Engineer: The target is an XRE-family helix-turn-helix DNA-binding transcriptional regulator from Romboutsia, possibly just one domain of it.

Target sequence: MTKELRKLRTDFDYTQSDLAELLGLKQTSSYSRKENGKVAFSIEEVKKLKQIFKLSTEDVVKIFLN

Starting nanobody, numbered sequentially: QVQLVESGGGVVQAGGSLRLSCAASGSDFTVLKMAWYRQAPGNVRRLVAAIGRIRGRTNYEDSVRGRFTISRDNAENTVSLQMNSLKPEDTAIYYCNVRVYRRGSLEADDSWGQGTQVTVSS

Folding the sequences together gives this model.
Amino acid sequence: MTKELRKLRTDFDYTQSDLAELLGLKQTSSYSRKENGKVAFSIEEVKKLKQIFKLSTEDVVKIFLN
Amino acid sequence: QVQLVESGGGVVQAGGSLRLSCAASGSDFTVLKMAWYRQAPGNVRRLVAAIGRIRGRTNYEDSVRGRFTISRDNAENTVSLQMNSLKPEDTAIYYCNVRVYRRGSLEADDSWGQGTQVTVSS
Repeated sequence: MTKELRKLRTDFDYTQSDLAELLGLKQTSSYSRKENGKVAFSIEEVKKLKQIFKLSTEDVVKIFLN
Repeated sequence: QVQLVESGGGVVQAGGSLRLSCAASGSDFTVLKMAWYRQAPGNVRRLVAAIGRIRGRTNYEDSVRGRFTISRDNAENTVSLQMNSLKPEDTAIYYCNVRVYRRGSLEADDSWGQGTQVTVSS
């Protein structure tokens, strides 16, 4: 999860701050902990990430359920 | 499948200008970073300039900074390279490079244009 999500974020030219804002997180560190695997993403946050990165259902499974 | 169409190359005298253009077409992809590379005879292909998708951050090889300007049009999926104050050492084949993301793939792929010759005569 961590490597895949970081690669997606950088490939799409988003900062962690950008994603924190898009997910409705008040602090960039809240996003950073989730990206680093310290804190889980909520189901709603995963749905938002699917839209942001234009992921297929298969991509979501590979990244978040593996 | 993504298709890249490059234009704008040619022969120009030192001190002159050229503008390269590259349009990405196709379906079922998102265009990420766009870039120009060049390859002089006997050398490896090297980055000239790159531009990011969201923030539009640019990166230039030191030898072209201040002379070349990369820009992109996300509505047309087009990247351009304005080349001013051209020098004979800028002579090379210039390649459009586009990183694309396709649905159902976790890896972005690089696509390359066919290359366009730029020749700067002294």

Analyst: All structures and binding effects here are computational predictions, with no experimental measurement behind them.

Engineer: The starting design is our template. If we introduce G56D in CDR2, should we expect the binder to improve?

Analyst: The template has no reliable pose, so G56 has no known partner. Expect no meaningful change. D56 finds no lasting contact with the target, and the template stays.

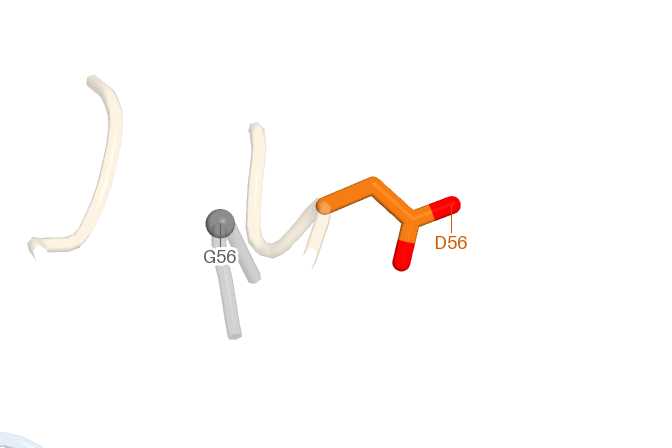
G56D, with no target residue near enough to draw; close-ups show old side chains gray, new ones orange and target residues blue. In every panel, a dashed line is a polar contact in that particular model; a bond that most other predictions lack is treated as absent in the text.

Engineer: Is it predicted to bind better or worse after G56K/R103Q/G104S/L106H, across CDR2 and CDR3?

Analyst: None of these has a defined contact beforehand. Worse, by prediction. The pose remains uncertain, so contacts offer no explanation.

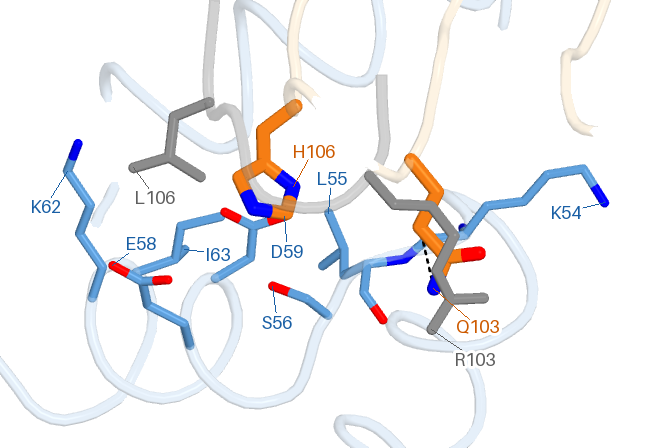
R103Q/L106H near target residues K54, D59, K62 and I63.

Engineer: Would ordering I54Y/R57S give me a better binder?

Analyst: Neither CDR2 residue has an established partner. Yes, a better binder is predicted, and it becomes the template. A pose emerges: Y54 hydrogen-bonds backbone to backbone with target F12, makes a backbone hydrogen bond to D13, and rests against D13, Y14 and D18. S57 hydrogen-bonds to target D13. An aromatic ring and a small hydroxyl plausibly suit this loop, though their contributions can't be separated.

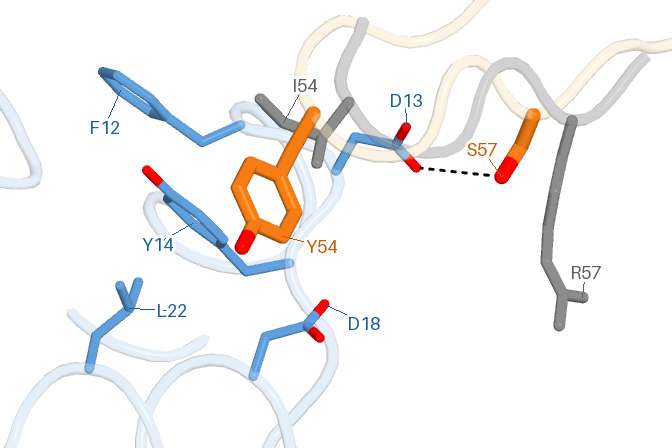
I54Y/R57S beside target F12, D13, Y14 and D18.

Engineer: Binder R99, in CDR3, forms a salt bridge with target D11. Should we expect R99E to help?

Analyst: No, expect about the same binding, so the template stays. E99 puts a negative charge near D11 at no evident cost, suggesting the bridge contributes little.

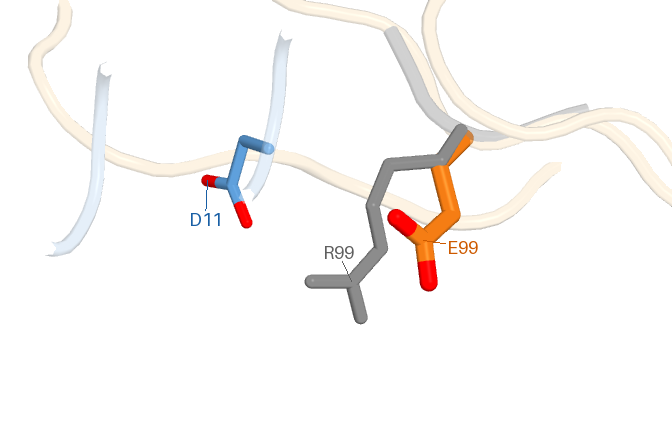
R99E near target D11.

Engineer: R103 in CDR3 only grazes target K54, S56 and D59. Better or worse after R103A?

Analyst: Better, in the prediction, and we carry it forward. A103 grazes the same residues, while binder Y101 loses contact with target L55 and binder G104 loses a backbone hydrogen bond to target K62. The contacts don't explain the gain; shedding a long, flexible, little-used side chain may help.

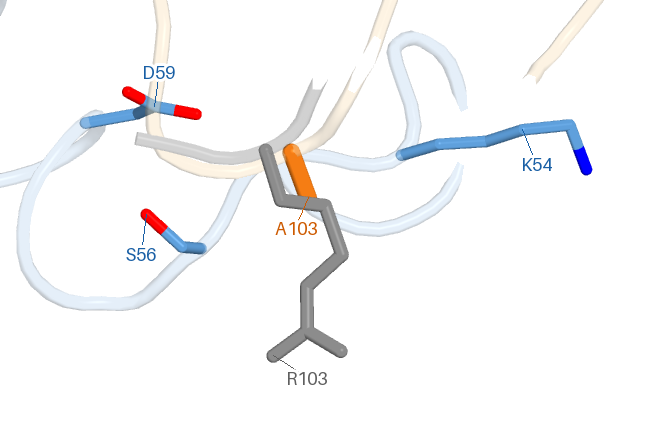
R103A near target K54, S56 and D59.

Engineer: L32 in CDR1 lies against target D11 and F12. Would L32P give me a better binder?

Analyst: No, a far worse one is predicted. P32 keeps those contacts, but binder R53 leaves target F12, and binder Y101 trades its hydrogen bond to target D59 for bonds to K7 and D11. Proline may distort the backbone and displace its neighbors.

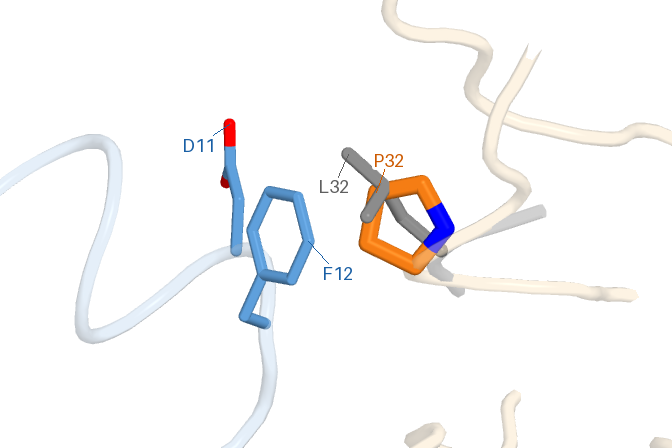
L32P against target D11 and F12.

Engineer: S105 in CDR3 just brushes target D59. Should we expect improvement from S105T?

Analyst: No, expect no meaningful change. T105 brushes D59 too, so its extra methyl probably has little to do. We keep serine.

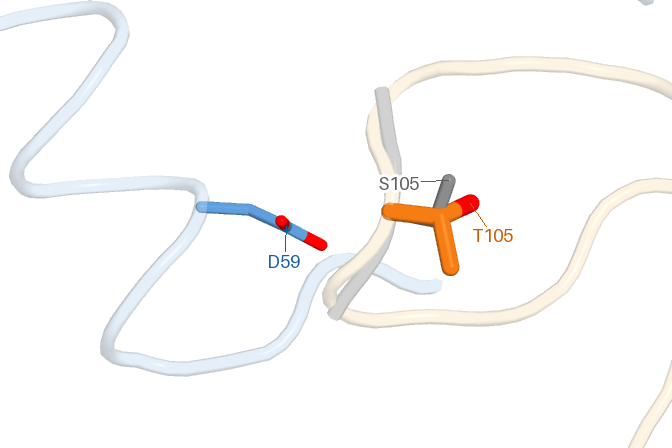
S105T near target D59.

Engineer: Binder Y54 holds the target's F12–Y14 stretch and reaches D18, while A103 is peripheral. Better or worse after Y54V/A103S?

Analyst: Worse, the prediction says. V54 keeps the backbone hydrogen bonds and leans on target F12, and binder R55 gains contact with target T15. But valine falls short of D18. With S103 still peripheral, losing the ring's broad surface is the likelier cause.

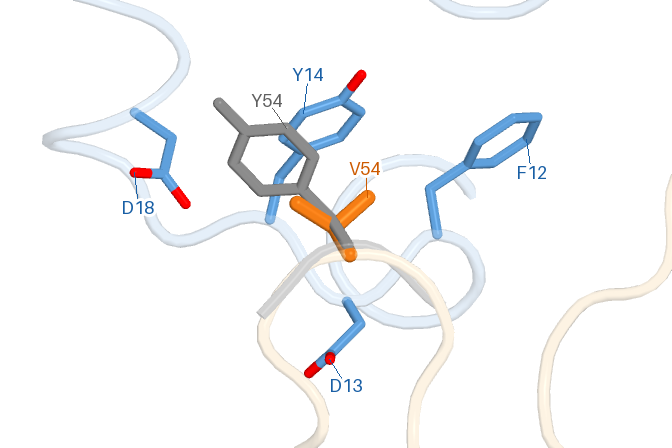
Y54V beside target F12, D13, Y14 and D18.

Engineer: Would Y54R/S105K, replacing that same tyrosine and the serine near target D59, give me a better binder?

Analyst: No, predicted binding is far worse. R54 forms a salt bridge with target D18 but loses the backbone pairing with F12, and binder G56 and S57 lose their hydrogen bonds to target D13. K105 remains marginal. The new bridge apparently can't compensate for that network.

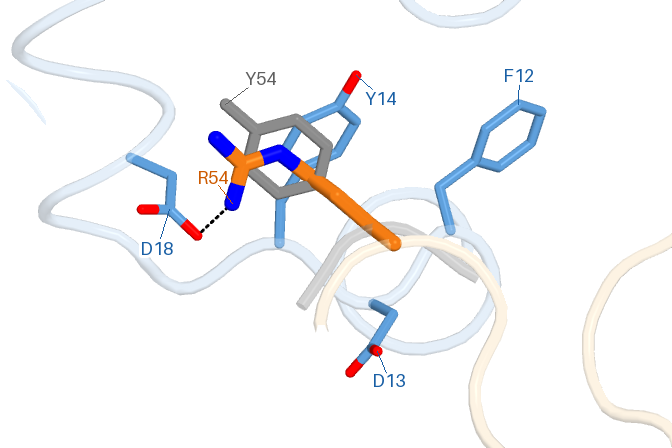
Y54R beside target F12, D13, Y14 and D18.

Engineer: Should we expect improvement from L32I/G56N/R99E/Y101L?

Analyst: In the template, L32 contacts target D11 and F12, G56 makes a backbone hydrogen bond to D13, and R99 pairs with D11. Y101 lies against target L8 and F12 and hydrogen-bonds to D59.

Yes, improvement is expected, and this becomes the template. I32 and N56 keep their predecessors' contacts, E99 sits near D11, and L101 retains only F12. Binder L106 loses contact with target K62. Aliphatic side chains may fit better around F12, but no edit can claim the gain, and R99E alone was neutral earlier.

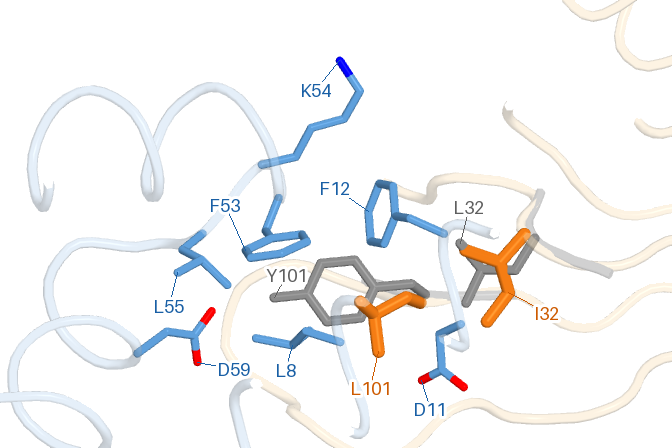
L32I/Y101L near target L8, D11, F12 and D59.

Engineer: Is it expected to bind better or worse after T30S/R53L/R55P/E107Q?

Analyst: Binder T30 and R53 both touch target F12 and sit by target K54. R55 makes a backbone hydrogen bond to target D13 and a salt bridge with D18, and E107 grazes K7.

Far worse, by prediction, with no reliable pose left. Proline at 55 is one suspect, since it has neither a charge nor a backbone NH, but the other edits could contribute.

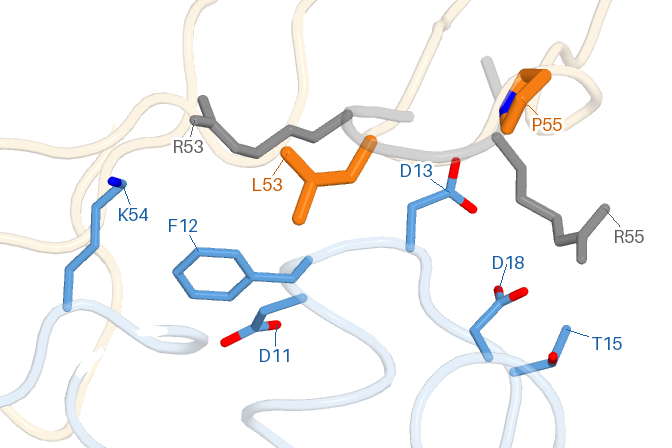
R53L/R55P overlaid on the template's pose, near target F12, D13, D18 and K54.

Engineer: Binder I32 rests on target D11 and F12, and S105 skims D59. Would I32G/S105E give me a better binder?

Analyst: No, a far worse one is expected, and its placement becomes uncertain. Glycine removes the side chain covering F12, while glutamate could repel D59. Either might be responsible.

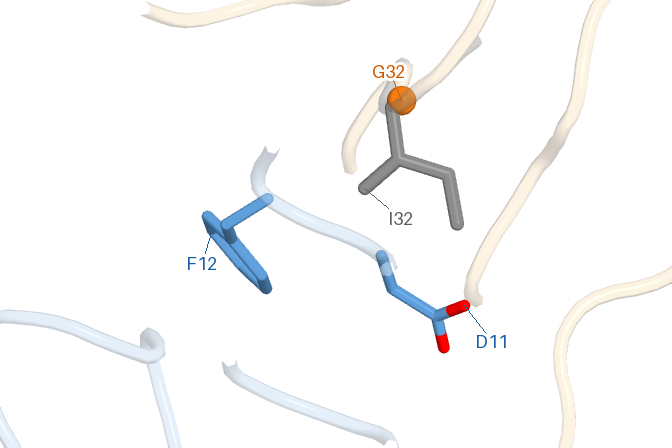
I32G overlaid on the template's pose, beside target D11 and F12.

Engineer: Binder N56 has a backbone hydrogen bond to target D13, and D110 in CDR3 has no lasting contact. Should we expect N56F/D110E to help?

Analyst: Yes, improvement is expected, and both edits enter the template. F56 keeps the bond and E110 still has no steady partner, so the contacts leave the gain unexplained. That bond survives with glycine, asparagine or phenylalanine, consistent with its relying on the main chain.

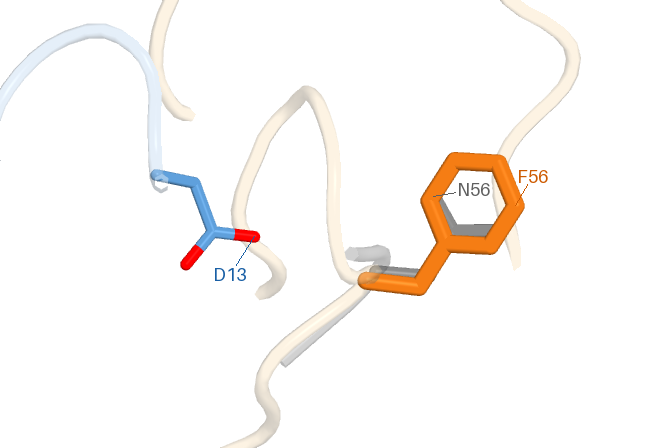
N56F beside target D13.

Engineer: Better or worse after R53I/L101Y/L106F/A108Q?

Analyst: Binder R53 and L101 touch target F12, and A108 grazes K7. L106 nestles against target L8, D59 and I63, with a backbone hydrogen bond to K7.

Far worse, as modelled. I53 keeps F12, Y101 adds contacts with L8 and D11, and Q108 hydrogen-bonds to K7. But F106 loses K7 and D59, and binder Y54 loses its backbone pairing with F12. The bulkier CDR3 side chains may push the binder out of register.

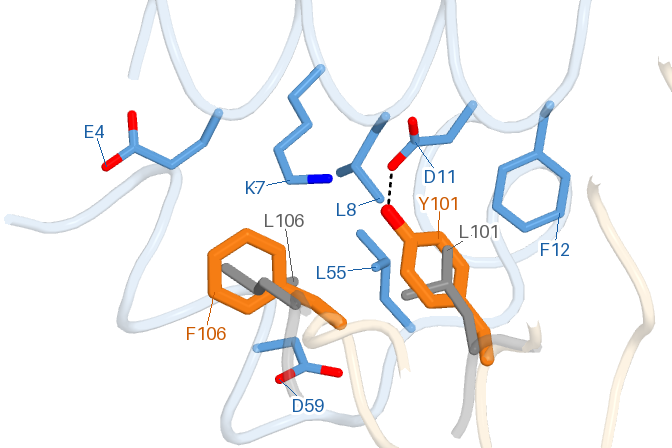
L101Y/L106F near target K7, L8, D11, F12 and D59.

Engineer: Would I32Q/A103E give me a better binder? I32 covers target D11 and F12, and A103 skirts target K54, S56 and D59.

Analyst: No, the prediction is far worse, without a dependable pose. Polar glutamine may suit F12's ring poorly, and glutamate may be unwelcome near D59. Again the effects can't be separated.

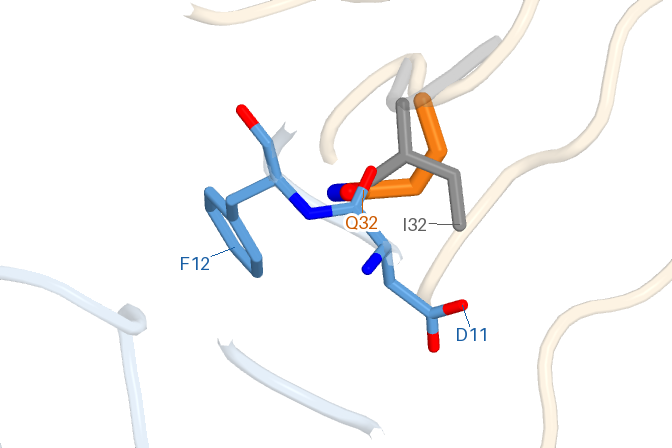
I32Q overlaid on the template's pose, beside target D11 and F12.

Engineer: Should we expect improvement from Y54D/R55S/F56M/L106I?

Analyst: The CDR2 residues all hydrogen-bond to target D13, Y54 also holds F12 and Y14, and R55 pairs with D18. L106 sits against target L8, D59 and I63.

No, expect a steep decline, with no trustworthy pose. Adding an acid and removing arginine near D13 and D18 probably hurts, and the CDR3 contact is altered at the same time.

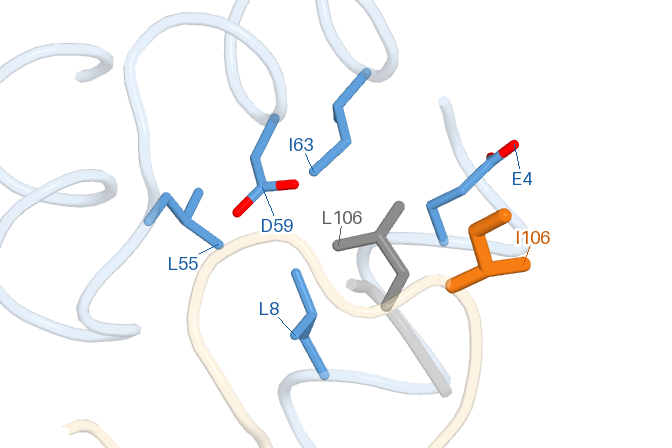
L106I overlaid on the template's pose, near target L8, D59 and I63.

Engineer: R55N/L106V changes the arginine paired with target D18 and the leucine against target L8 and I63. Better or worse?

Analyst: Far worse, by prediction, and the binder has no settled position. Asparagine can't form the salt bridge, and valine is shorter and branches nearer the backbone. Both sites may be weakened together.

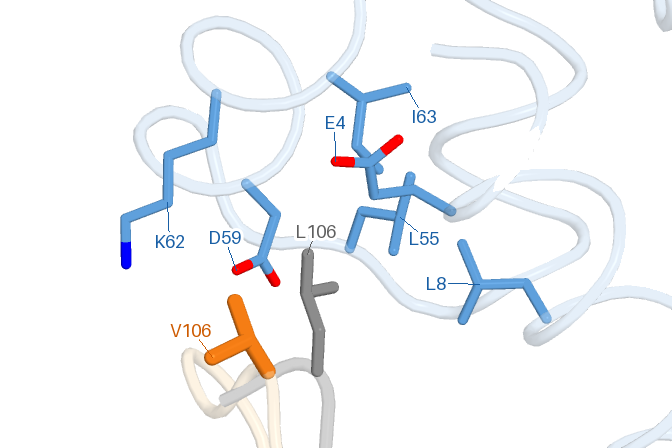
L106V overlaid on the template's pose, near target L8, D59 and I63.

Engineer: Binder R53 touches target F12 close to the positive target K54, and S105 brushes D59. Would R53Y/S105N give me a better binder?

Analyst: No, an equivalent one is predicted, so the template stays. Y53 keeps F12 without the like-charge encounter, N105 stays marginal, and binder Y54 loses its backbone hydrogen bond to target D13. Small gains and losses may cancel.

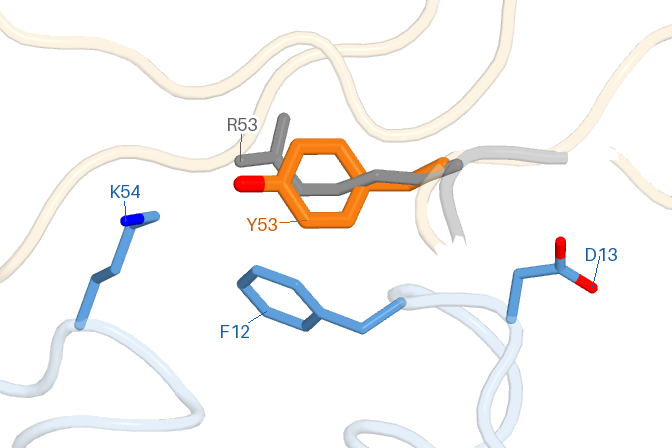
R53Y near target F12, D13 and K54.

Engineer: Binder S57 hydrogen-bonds to target D13 through both backbone and side chain. Should we expect S57Y to help?

Analyst: No, expect a large decline, with no reliable pose. This edit stands alone, so position 57 itself matters. Tyrosine is probably too long to place its hydroxyl where serine does, and may crowd the loop.

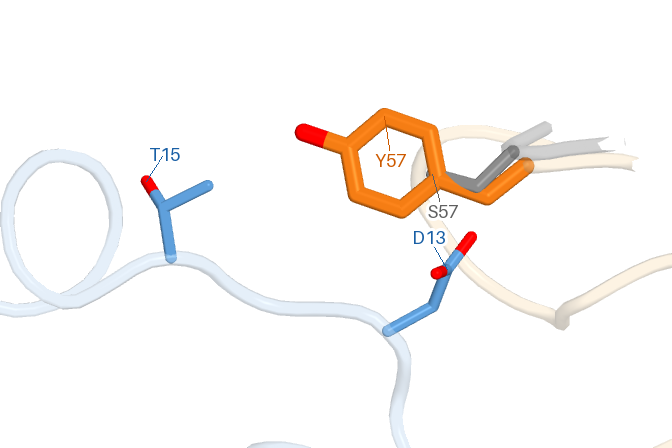
S57Y overlaid on the template's pose, near target D13 and T15.

Engineer: Which design is best overall?

Analyst: The template made by N56F/D110E. Relative to the start, it carries L32I/I54Y/G56F/R57S/R99E/Y101L/R103A/D110E. It has a confident modelled interface and is predicted to bind far better than the start.

Final sequence: QVQLVESGGGVVQAGGSLRLSCAASGSDFTVIKMAWYRQAPGNVRRLVAAIGRYRFSTNYEDSVRGRFTISRDNAENTVSLQMNSLKPEDTAIYYCNVEVLRAGSLEADESWGQGTQVTVSS

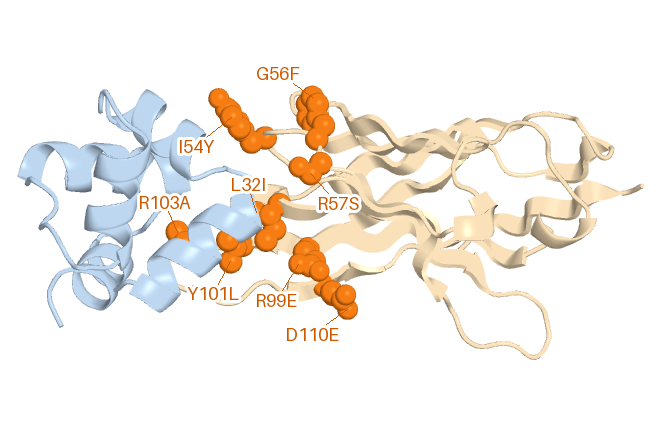
The final complex, with the target pale blue, the binder pale orange and side chains differing from the start as orange spheres.

Engineer: What does this target want from a binder?

Analyst: The predictions favor a CDR2 that follows the target's F12–Y14 backbone and surrounds D13 with hydrogen bonds from binder positions 54 to 57. That means an aromatic tyrosine at 54, a small hydroxyl at 57 and probably a positive residue at 55 for target D18.

They also favor covering target F12 with aliphatic side chains at binder 32 and 101, supported by T30 and R53. In CDR3, leucine at 106 fits against target L8 and I63, and G104 makes a backbone hydrogen bond to target D59. Alanine is preferred to arginine at 103, while 99 tolerates either charge and 105 accepts small neutral polar residues.

They argue against proline at 32, bulk at 57, and trading CDR2's backbone hydrogen bonds for a salt bridge. Glycine or glutamine at 32 and replacements of Y54, R55 or L106 also look risky, though that evidence comes only from combined edits.